# Mutating an antibody Fv against a LysR family regulator

The target was a LysR family transcriptional regulator from Gammaproteobacteria, and the sequence used may represent one domain of it.

Target sequence: MQHELSAISIFVTVVEAGSFVKAAEQLHLTRSAISKNIARLEDQLGVALFKRTTRSLSMTDEGALFYEHSRRALSEISVHDKFHRTLILSGFCLLKIAKIS

The binder was an antibody Fv, with residues numbered sequentially along its heavy chain (HC) and light chain (LC).

Starting design: VH: DVQLQESGPSLVKPSQTLSLTCSVTGDSITMGFWSWIRKFPGNRLEYMGYVVGGDYTNYNPSLKSRISITRDTSKNQYYLDLNSVTTEDTATYYCANLYQLYWGQGTLVTVSA VL: DIVLTQSPATLSVTPGNSVSLSCRASQSVYYDLHWYQQKSHESPRLLIKAASTRMSGIPSRFSGSGSGTDFTLSINSVETEDFGMYFCQQDYRTPYTFGGGTKLEIK

Predicted structure:
């Protein structure tokens, strides 16, 4: 649960920074740690959030939708009791992704 | 350095379709949220919508029946089509990447007979 | 729709003085409130993201605070380059909306 919230925060930072390198700098993490957290999040969700080629990084439609819901959930958690943060991010975000897919 | 530039007609007649192009240089539009925002006379700003990913879109519901935002990744451009315009659609139109700090310079479009 | 009400509509200030601009939301937007500056003949520029995060390259005299429904942009020791329009914007819930703006002008 704690690691899932960390992975969601890392994903949001990657999207907003525009690259894994910039997100690693902002979070004081290695690129490898960023990649591992994103891969774990994608495995848990059962969908790809990014596409990678040898030339570029792009965000999937599922990634865009998950970003919108994740950003709102993190904002709500920052205002409310931390005990609810795990339930909101793991439950509501996954349900909303599944309904839209 | 990322730059956005709007292009298209400055005058459109009522009932026609307003069509604008945003040309993006310095970054690929395959990442990010690529949006259209307009500023009416009197300084009121309205968020119109965006396109992202594999052409996923999100539109302001007030425009939903009239708006289309599309992209062409091979040209690194994205587009606004607004159907059935009226004089109330007269505004300065901006393309922007709201989550990544980049805005075009804006283009004034006047809807007039 | 979430209505953002900015006040005052116009704020006249002598350079060197400090000011606060208000944005009030019709319902909670949590921290999903952003501040933009728009000078004459320029495009909007993002100053503050997520209520309080100052963007890179924005002078430290700008700061944001608040959450939920009440938000403040503060400018300590206003400089002549700061005059122009200021807008708040929420992206908590579609349709995303902007405030009506505050004009900061020289006294």
């Amino acid at each position: 649960m704690q690691h899932e919230l960390s992975a969601i925060s890392i994903f949001v930072t990657v999207v907003e920074a525009g690259s894994f390198v910039k997100a690693a700098e902002q979070l004081h993490l290695t690129r490898s740690a960023i990649s591992k957290n994103i891969a774990r999040l994608e495995d848990q969700l059962g969908v790809a959030l990014f596409k990678r080629t040898t030339r570029s990084l792009s965000m999937t439609d599922e990634g865009a939708l998950f970003y919108e819901h994740s950003r709102r959930a993190l904002s709500e958690i920052s205002v409310h009791d931390k005990f609810h943060r795990t339930l909101i991010l793991s439950g509501f975000c996954l349900l909303k992704i599944a309904k839209i897919s | 350095d990322v730059q956005l530039q709007e292009s298209g007609p400055s005058l459109v007649k009522p009932s026609q379709t307003l069509s604008l192009t945003c040309s993006v240089t310095g970054d690929s539009i395959t990442m990010g949220f690529w949006s259209w925002i307009r500023k009416f006379p009197g300084n009121r700003l309205e968020y119109m919508g965006y396109v992202v990913g594999g052409d996923y879109t999100n539109y302001n519901p007030s425009l939903k029946s009239r708006i289309s935002i599309t992209r062409d990744t091979s040209k690194n451009q994205y587009y606004l089509d607004l159907n059935s315009v009226t004089t109330e659609d007269t505004a300065t139109y901006y393309c922007a990447n709201l989550y990544q700090l980049y805005w075009g310079q804006g283009t004034l479009v006047t809807v007039s007979a | 729709d979430i209505v953002l009400t900015q006040s005052p509509a116009t704020l006249s200030v002598t350079p060197g003085n400090s000011v606060s601009l208000s944005c009030r939301a019709s319902q909670s937007v949590y921290y999903d409130l952003h501040w933009y500056q728009q000078k004459s003949h320029e495009s909007p520029r993002l100053l503050i993201k997520a209520a309080s995060t100052r963007m890179s390259g924005i002078p430290s005299r700008f700061s944001g605070s608040g959450s939920g429904t009440d938000f403040t942009l503060s400018i300590n020791s206003v400089e002549t380059e700061d005059f122009g329009m200021y807008f708040c914007q929420q992206d908590y819930r579609t349709p995303y909306t902007f405030g009506g703006g505050t004009k900061l002008e020289i006294k």

Binder residues carry HC or LC throughout, and residues without a prefix belong to the target. The site spanned a helical patch from V14 to K22, the strand residues F50 and L57 to M59, and a largely helical stretch from D61 to V79. Every structure described here, and every gain, loss or tie, was a computational estimate rather than a measurement. Each candidate was made from the incumbent, the best design up to that point, and compared with it.

## LC Y92→T

LC Y92, in CDR-L3, lay against R72 and E76, hydrogen-bonding to E76 and, through its backbone, to R72. Against the target, the LC Y92→T form was predicted to perform far worse than the incumbent. No reliable binding geometry emerged. Threonine was probably too short to replace either the ring's packing or the hydroxyl's reach.

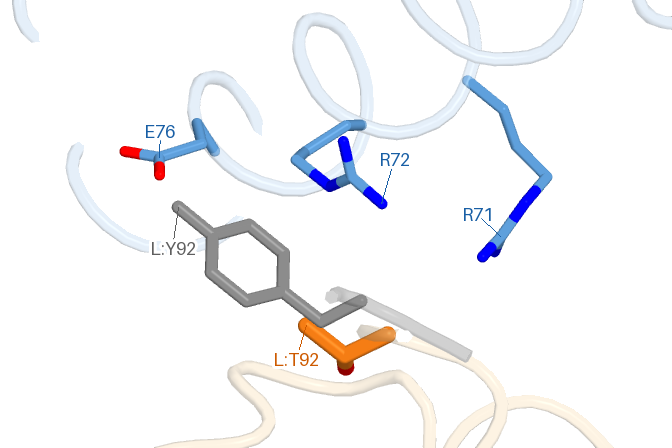
LC Y92→T beside R71, R72 and E76, with the old side chain gray, the new one orange and target residues blue. Dashes in these pictures mark polar contacts in a single prediction; some don't hold up in repeat predictions, and the text doesn't count them.

## HC M31→V

HC M31, in CDR-H1, nestled against F50, L57, S58 and M59. With HC M31→V, the computed affinity fell steeply. The complex could not be modelled with confidence, but a short, β-branched valine plausibly failed to fill the largely hydrophobic patch that methionine had reached.

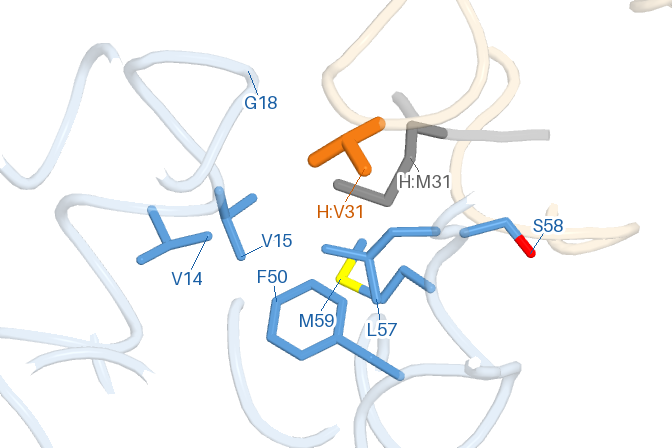
HC M31→V with F50, L57, S58 and M59 among the surrounding target residues.

## HC D55→T and HC Y99→H

HC D55, in CDR-H2, only grazed D61, while HC Y99, in CDR-H3, rested on Y67 and R71 and hydrogen-bonded to the latter. The binder was changed by HC D55→T and HC Y99→H. What followed was enhanced predicted binding, and this candidate became the incumbent.

HC T55 formed backbone and side-chain hydrogen bonds to D61. HC H99 sat against E16 and Y67 and hydrogen-bonded to Y67, while LC D91 lost its packing against R71. Replacing an acid near D61 with a hydrogen-bond donor made chemical sense, but either mutation could have supplied the gain.

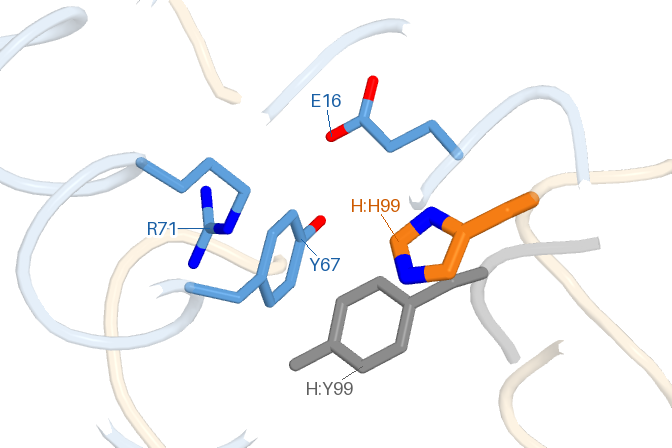
HC Y99→H shown with E16, Y67 and R71.

## HC M31→L and HC H99→L

HC M31 now touched G18 as well as its strand partners, and HC H99 engaged E16 and Y67. The form carrying HC M31→L and HC H99→L was predicted to perform worse than the incumbent. HC L31 kept G18, F50 and M59 but lost L57 and S58, and HC L99 retained only packing against Y67. Both a poorer fit at the strand and the missing hydrogen bond may have contributed.

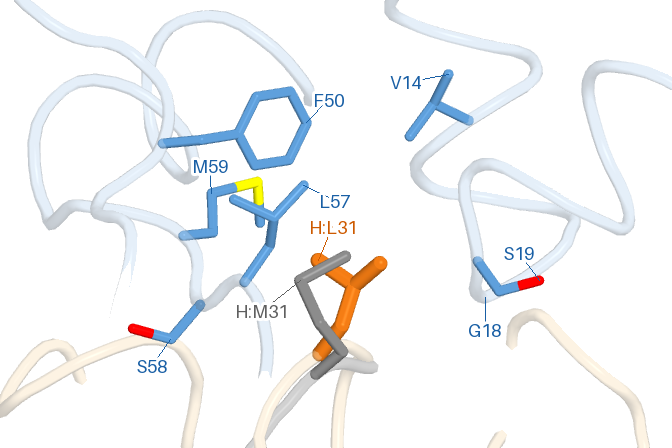
HC M31→L near G18, F50 and L57 to M59.

## HC Y56→W and LC Y92→L

HC Y56, in CDR-H2, leaned on D61 and A64, and LC Y92 spanned R72 and E76. With HC Y56→W and LC Y92→L, the modelled affinity dropped sharply. HC W56 traded D61 for L65, and LC L92 kept R72 but lost all contact with E76. That loss echoed the earlier failure of threonine at this position, although the bulky tryptophan may have shared the blame.

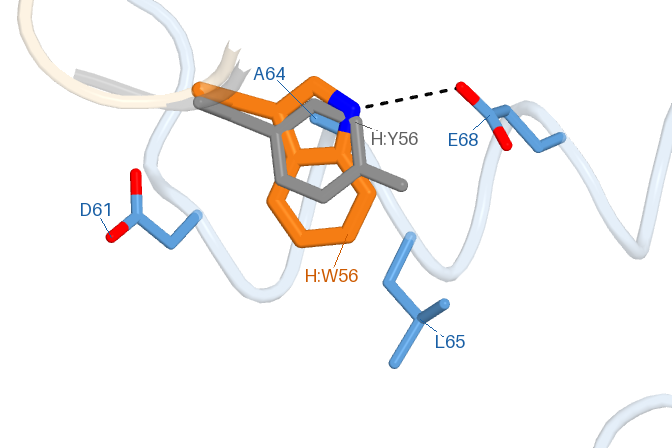
HC Y56→W alongside D61, A64, L65 and E68.

## HC G53→I

HC G53, in CDR-H2, made only glancing contact with M59. The binder was changed by HC G53→I, and severe impairment of predicted binding followed. There was no trustworthy complex to inspect. The loop may have needed glycine's backbone freedom, or lacked room for a branched side chain.

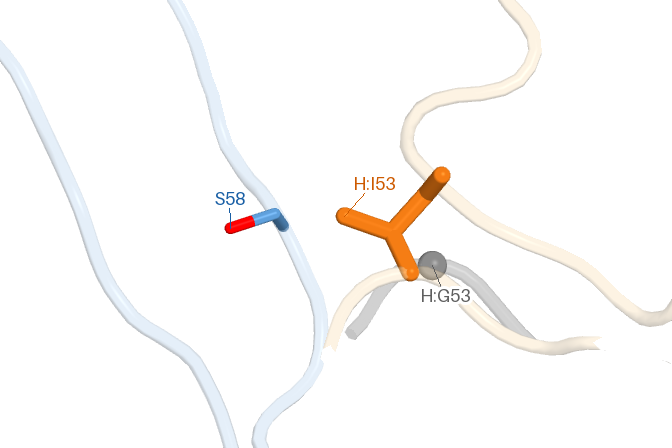
HC G53→I shown with S58.

## HC D27→E and LC R93→F

HC D27, in CDR-H1, formed a salt bridge with K22, while LC R93, in CDR-L3, placed its positive charge near R72. The form with HC D27→E and LC R93→F was computed to perform on a par with the incumbent, which was retained. HC E27 preserved the salt bridge, and LC F93 settled against R72. Removing the apparent repulsion brought no net benefit in this pairing.

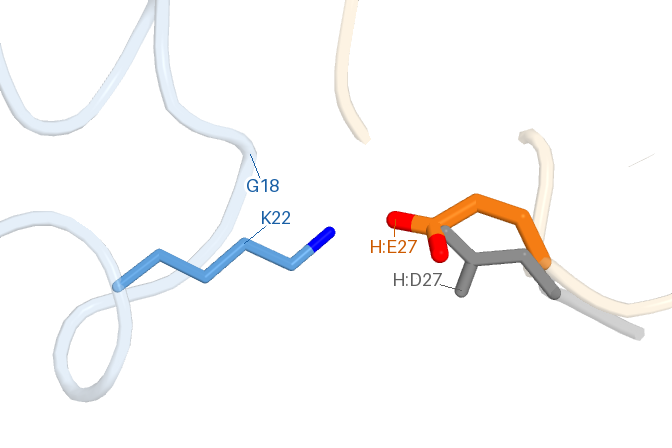
HC D27→E next to G18 and K22.

## HC Y50→A

HC Y50, in CDR-H2, hydrogen-bonded to E68. With HC Y50→A, the predicted affinity rose, and the mutation was carried forward. HC A50 had no persistent contact with the target, so the contacts did not explain the gain. Perhaps accommodating the large ring had cost more than its hydrogen bond repaid.

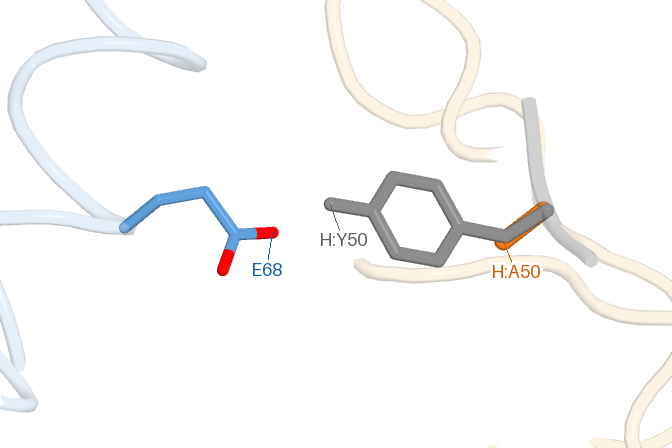
HC Y50→A shown with E68.

## HC Y56→H

HC Y56 lay against D61 and A64, with a backbone hydrogen bond to D61. Changing the binder by HC Y56→H had no net effect on predicted binding, and the incumbent stayed.

HC H56 hydrogen-bonded to D61 and still touched A64, and LC Y30 gained contact with S75. However, HC V52 lost A64, and the hydrogen bonds from HC G54 to D61 and HC H99 to Y67 disappeared. The smaller polar ring seemed an adequate substitute overall.

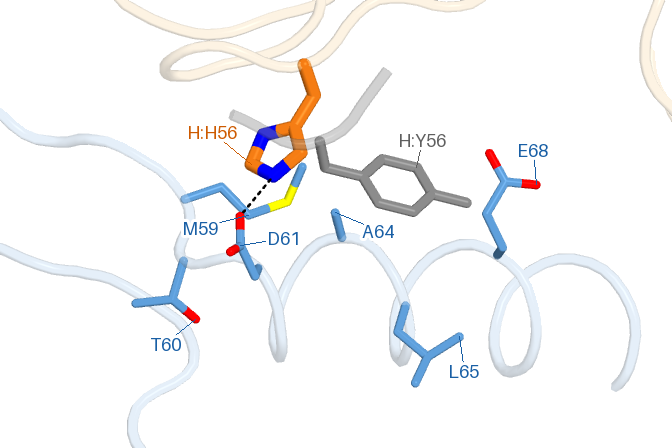
HC Y56→H with nearby D61, A64, L65 and E68.

## LC R93→Y

LC R93 still sat near the like-charged R72. Against the target, the LC R93→Y form was predicted to match the incumbent, and it was not adopted. LC Y93 rested on R72, HC Y56 reached L65, and LC Y96 gained a hydrogen bond to E68. This second tie with an aromatic replacement suggested that the charge pairing cost little.

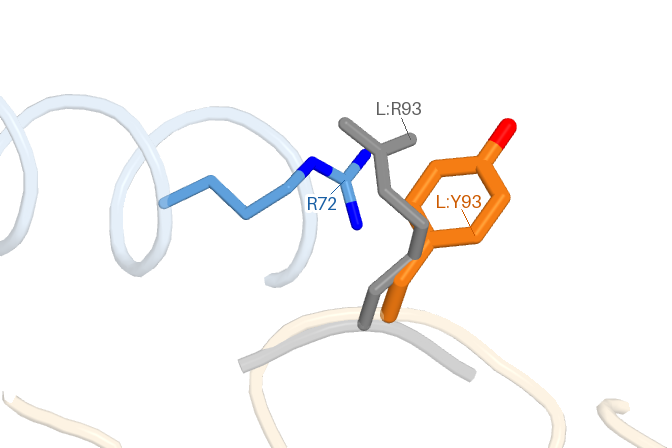
LC R93→Y beside R72.

## HC T55→S and HC H99→Y

HC T55 hydrogen-bonded to D61, while HC H99 touched E16 and Y67 and hydrogen-bonded to Y67. With HC T55→S and HC H99→Y, the computed affinity fell a long way.

HC S55 kept the bonds to D61. HC Y99 contacted E16, Y67 and R71 but lacked the bond to Y67, and HC Q100 lost its hydrogen bond to the A17 backbone. New LC contacts with S75 and E68 did not compensate. The disturbed CDR-H3 bonding made tyrosine the likelier cause, though the loss of threonine's methyl group was not tested separately.

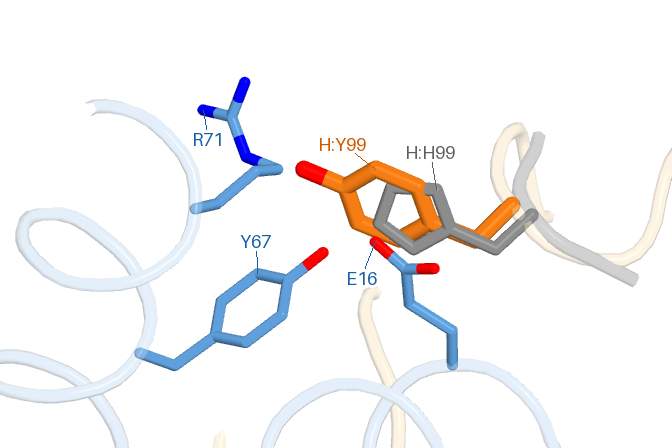
HC H99→Y alongside E16, Y67 and R71.

## HC V52→A

HC V52, in CDR-H2, pressed against A64. The binder was changed by HC V52→A. A large enhancement of predicted binding followed, making this candidate the incumbent.

HC A52 only brushed M59, D61 and A64, but CDR-H1 recovered contacts seen in the starting design. HC T30 made a backbone-to-backbone hydrogen bond with M59, HC M31 met M59, and HC F33 met A64. Trimming the valine probably let the neighbouring loop seat more closely.

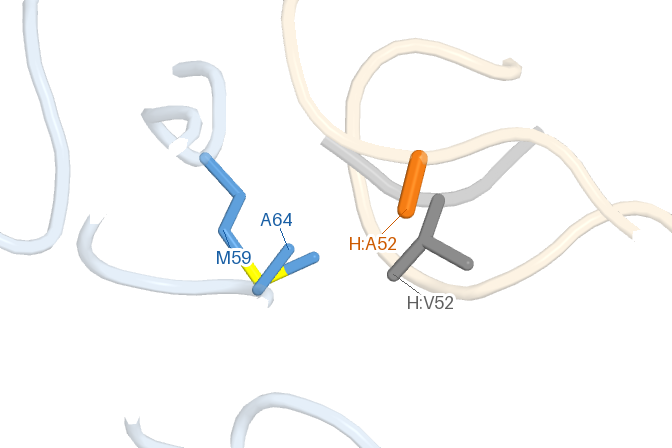
HC V52→A near M59 and A64.

## HC T30→D

HC T30 touched S58, hydrogen-bonded to the L57 backbone and paired its own backbone with that of M59. The HC T30→D form was predicted to perform about as well as the incumbent, which was kept. HC D30 held S58 and the M59 pairing but lost the L57 bond, while HC M31 slipped off S58 and M59. The surviving backbone bond, which needs no particular side chain, may have explained the tolerance.

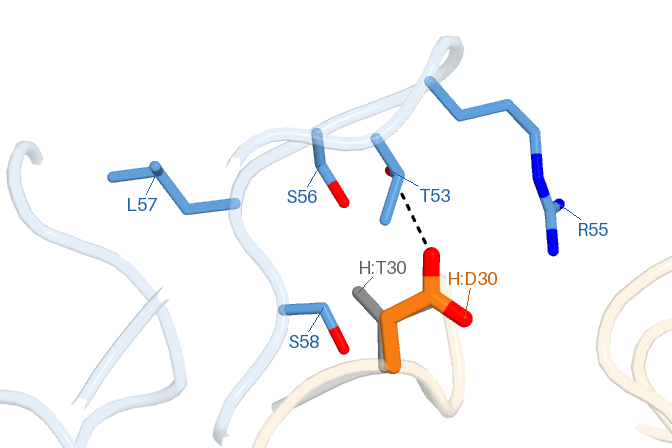
HC T30→D with T53 and R55 to S58.

## HC Y102→N

HC Y102, in CDR-H3, hydrogen-bonded to K22. With HC Y102→N, the expected affinity fell. HC N102 made no lasting target contact, presumably because it was too short. HC H99 also lost E16, HC Q100 its bond to A17, and HC Y56 its contact with E68. Gains at R71, S75 and S78 apparently did not offset these losses.

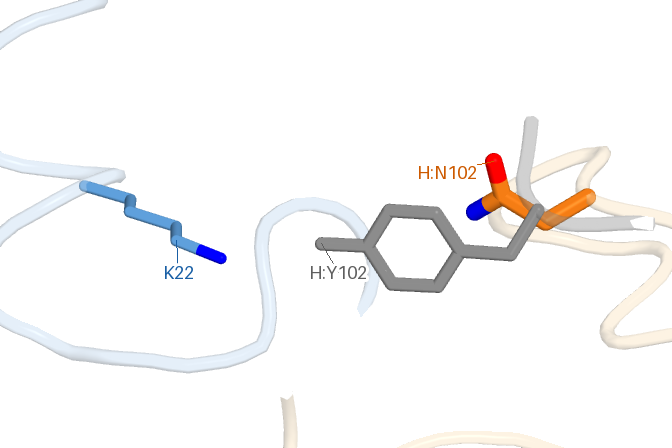
HC Y102→N shown with K22.

## HC Q100→K and LC D91→H

HC Q100, in CDR-H3, lay against A17 and hydrogen-bonded to its backbone. LC D91, in CDR-L3, held R71 through a salt bridge and a backbone hydrogen bond. Changing the binder by HC Q100→K and LC D91→H impaired predicted binding.

HC K100 merely skimmed V15 to G18, and LC H91 kept only the backbone bond. The links from HC D27 to K22, HC F33 to V15 and HC N58 to E68 also vanished. Each mutation removed a well-matched polar interaction, so either could have been responsible.

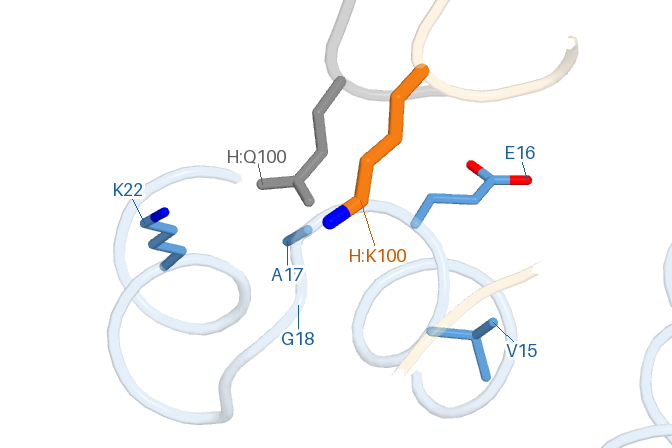
HC Q100→K beside V15 to G18 and K22.

## HC F33→Y

HC F33, in CDR-H1, sat among V15, M59, A64, Y67 and E68. Against the target, the HC F33→Y form was predicted to perform worse than the incumbent. HC Y33 kept all those partners and added a hydrogen bond to the A64 backbone, so the contacts alone did not account for the decline. Stripping water from the hydroxyl may have cost more than the bond returned.

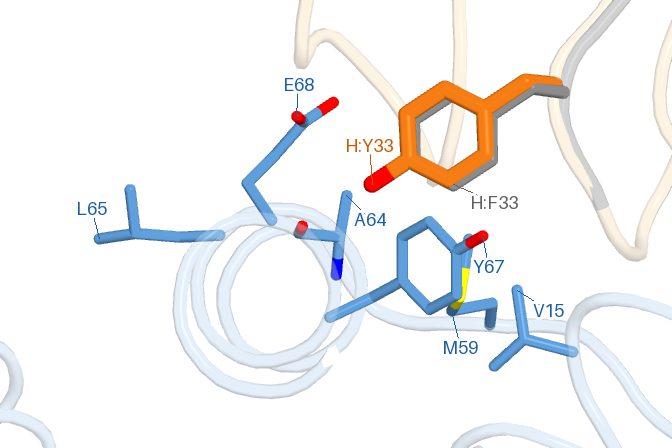
HC F33→Y among V15, M59, A64, L65, Y67 and E68.

## The design with HC Y50→A, V52→A, D55→T and Y99→H

The best design overall carried these four HC mutations and an unchanged LC. It was predicted to bind far better than the starting design, and its interface was modelled with confidence.

Final design: VH: DVQLQESGPSLVKPSQTLSLTCSVTGDSITMGFWSWIRKFPGNRLEYMGAVAGGTYTNYNPSLKSRISITRDTSKNQYYLDLNSVTTEDTATYYCANLHQLYWGQGTLVTVSA VL: DIVLTQSPATLSVTPGNSVSLSCRASQSVYYDLHWYQQKSHESPRLLIKAASTRMSGIPSRFSGSGSGTDFTLSINSVETEDFGMYFCQQDYRTPYTFGGGTKLEIK

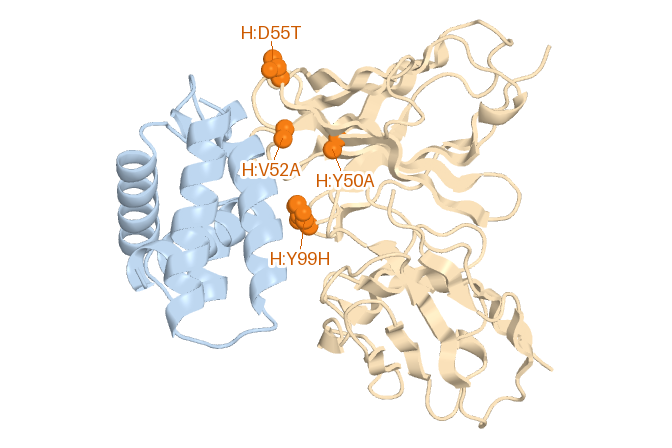
The whole final complex, with the target pale blue, the binder pale orange and side chains that differ from the start as orange spheres.

## What the predictions favored

At the hydrophobic patch around F50, M59 and A64, the predictions favored a long, flexible methionine at HC 31 and a phenylalanine at HC 33, with the HC 30 backbone paired to M59. In CDR-H2 they favored small residues: alanine at HC 50 and HC 52, and glycine at HC 53. Both alanines improved predicted binding while giving up direct contact.

Around that patch, the preferred design matched the target's polar groups. Threonine at HC 55 bonded to D61 and histidine at HC 99 to Y67, a benefit seen only as a pair. Glutamine at HC 100 met the A17 backbone, while tyrosine at HC 102 and an acid at HC 27 held K22. The acids LC D32 and LC D91 paired with R71, and tyrosine at LC 92 covered R72 and reached E76.

Aspartate at HC 30, histidine at HC 56 and tyrosine at LC 93 were tolerated without benefit. The predictions argued against shortening HC M31, HC Y102 or LC Y92, adding bulk at HC 50, 52 or 53, and putting a hydroxyl on HC F33. Less directly, paired mutations cautioned against replacing HC H99, HC Q100 or LC D91.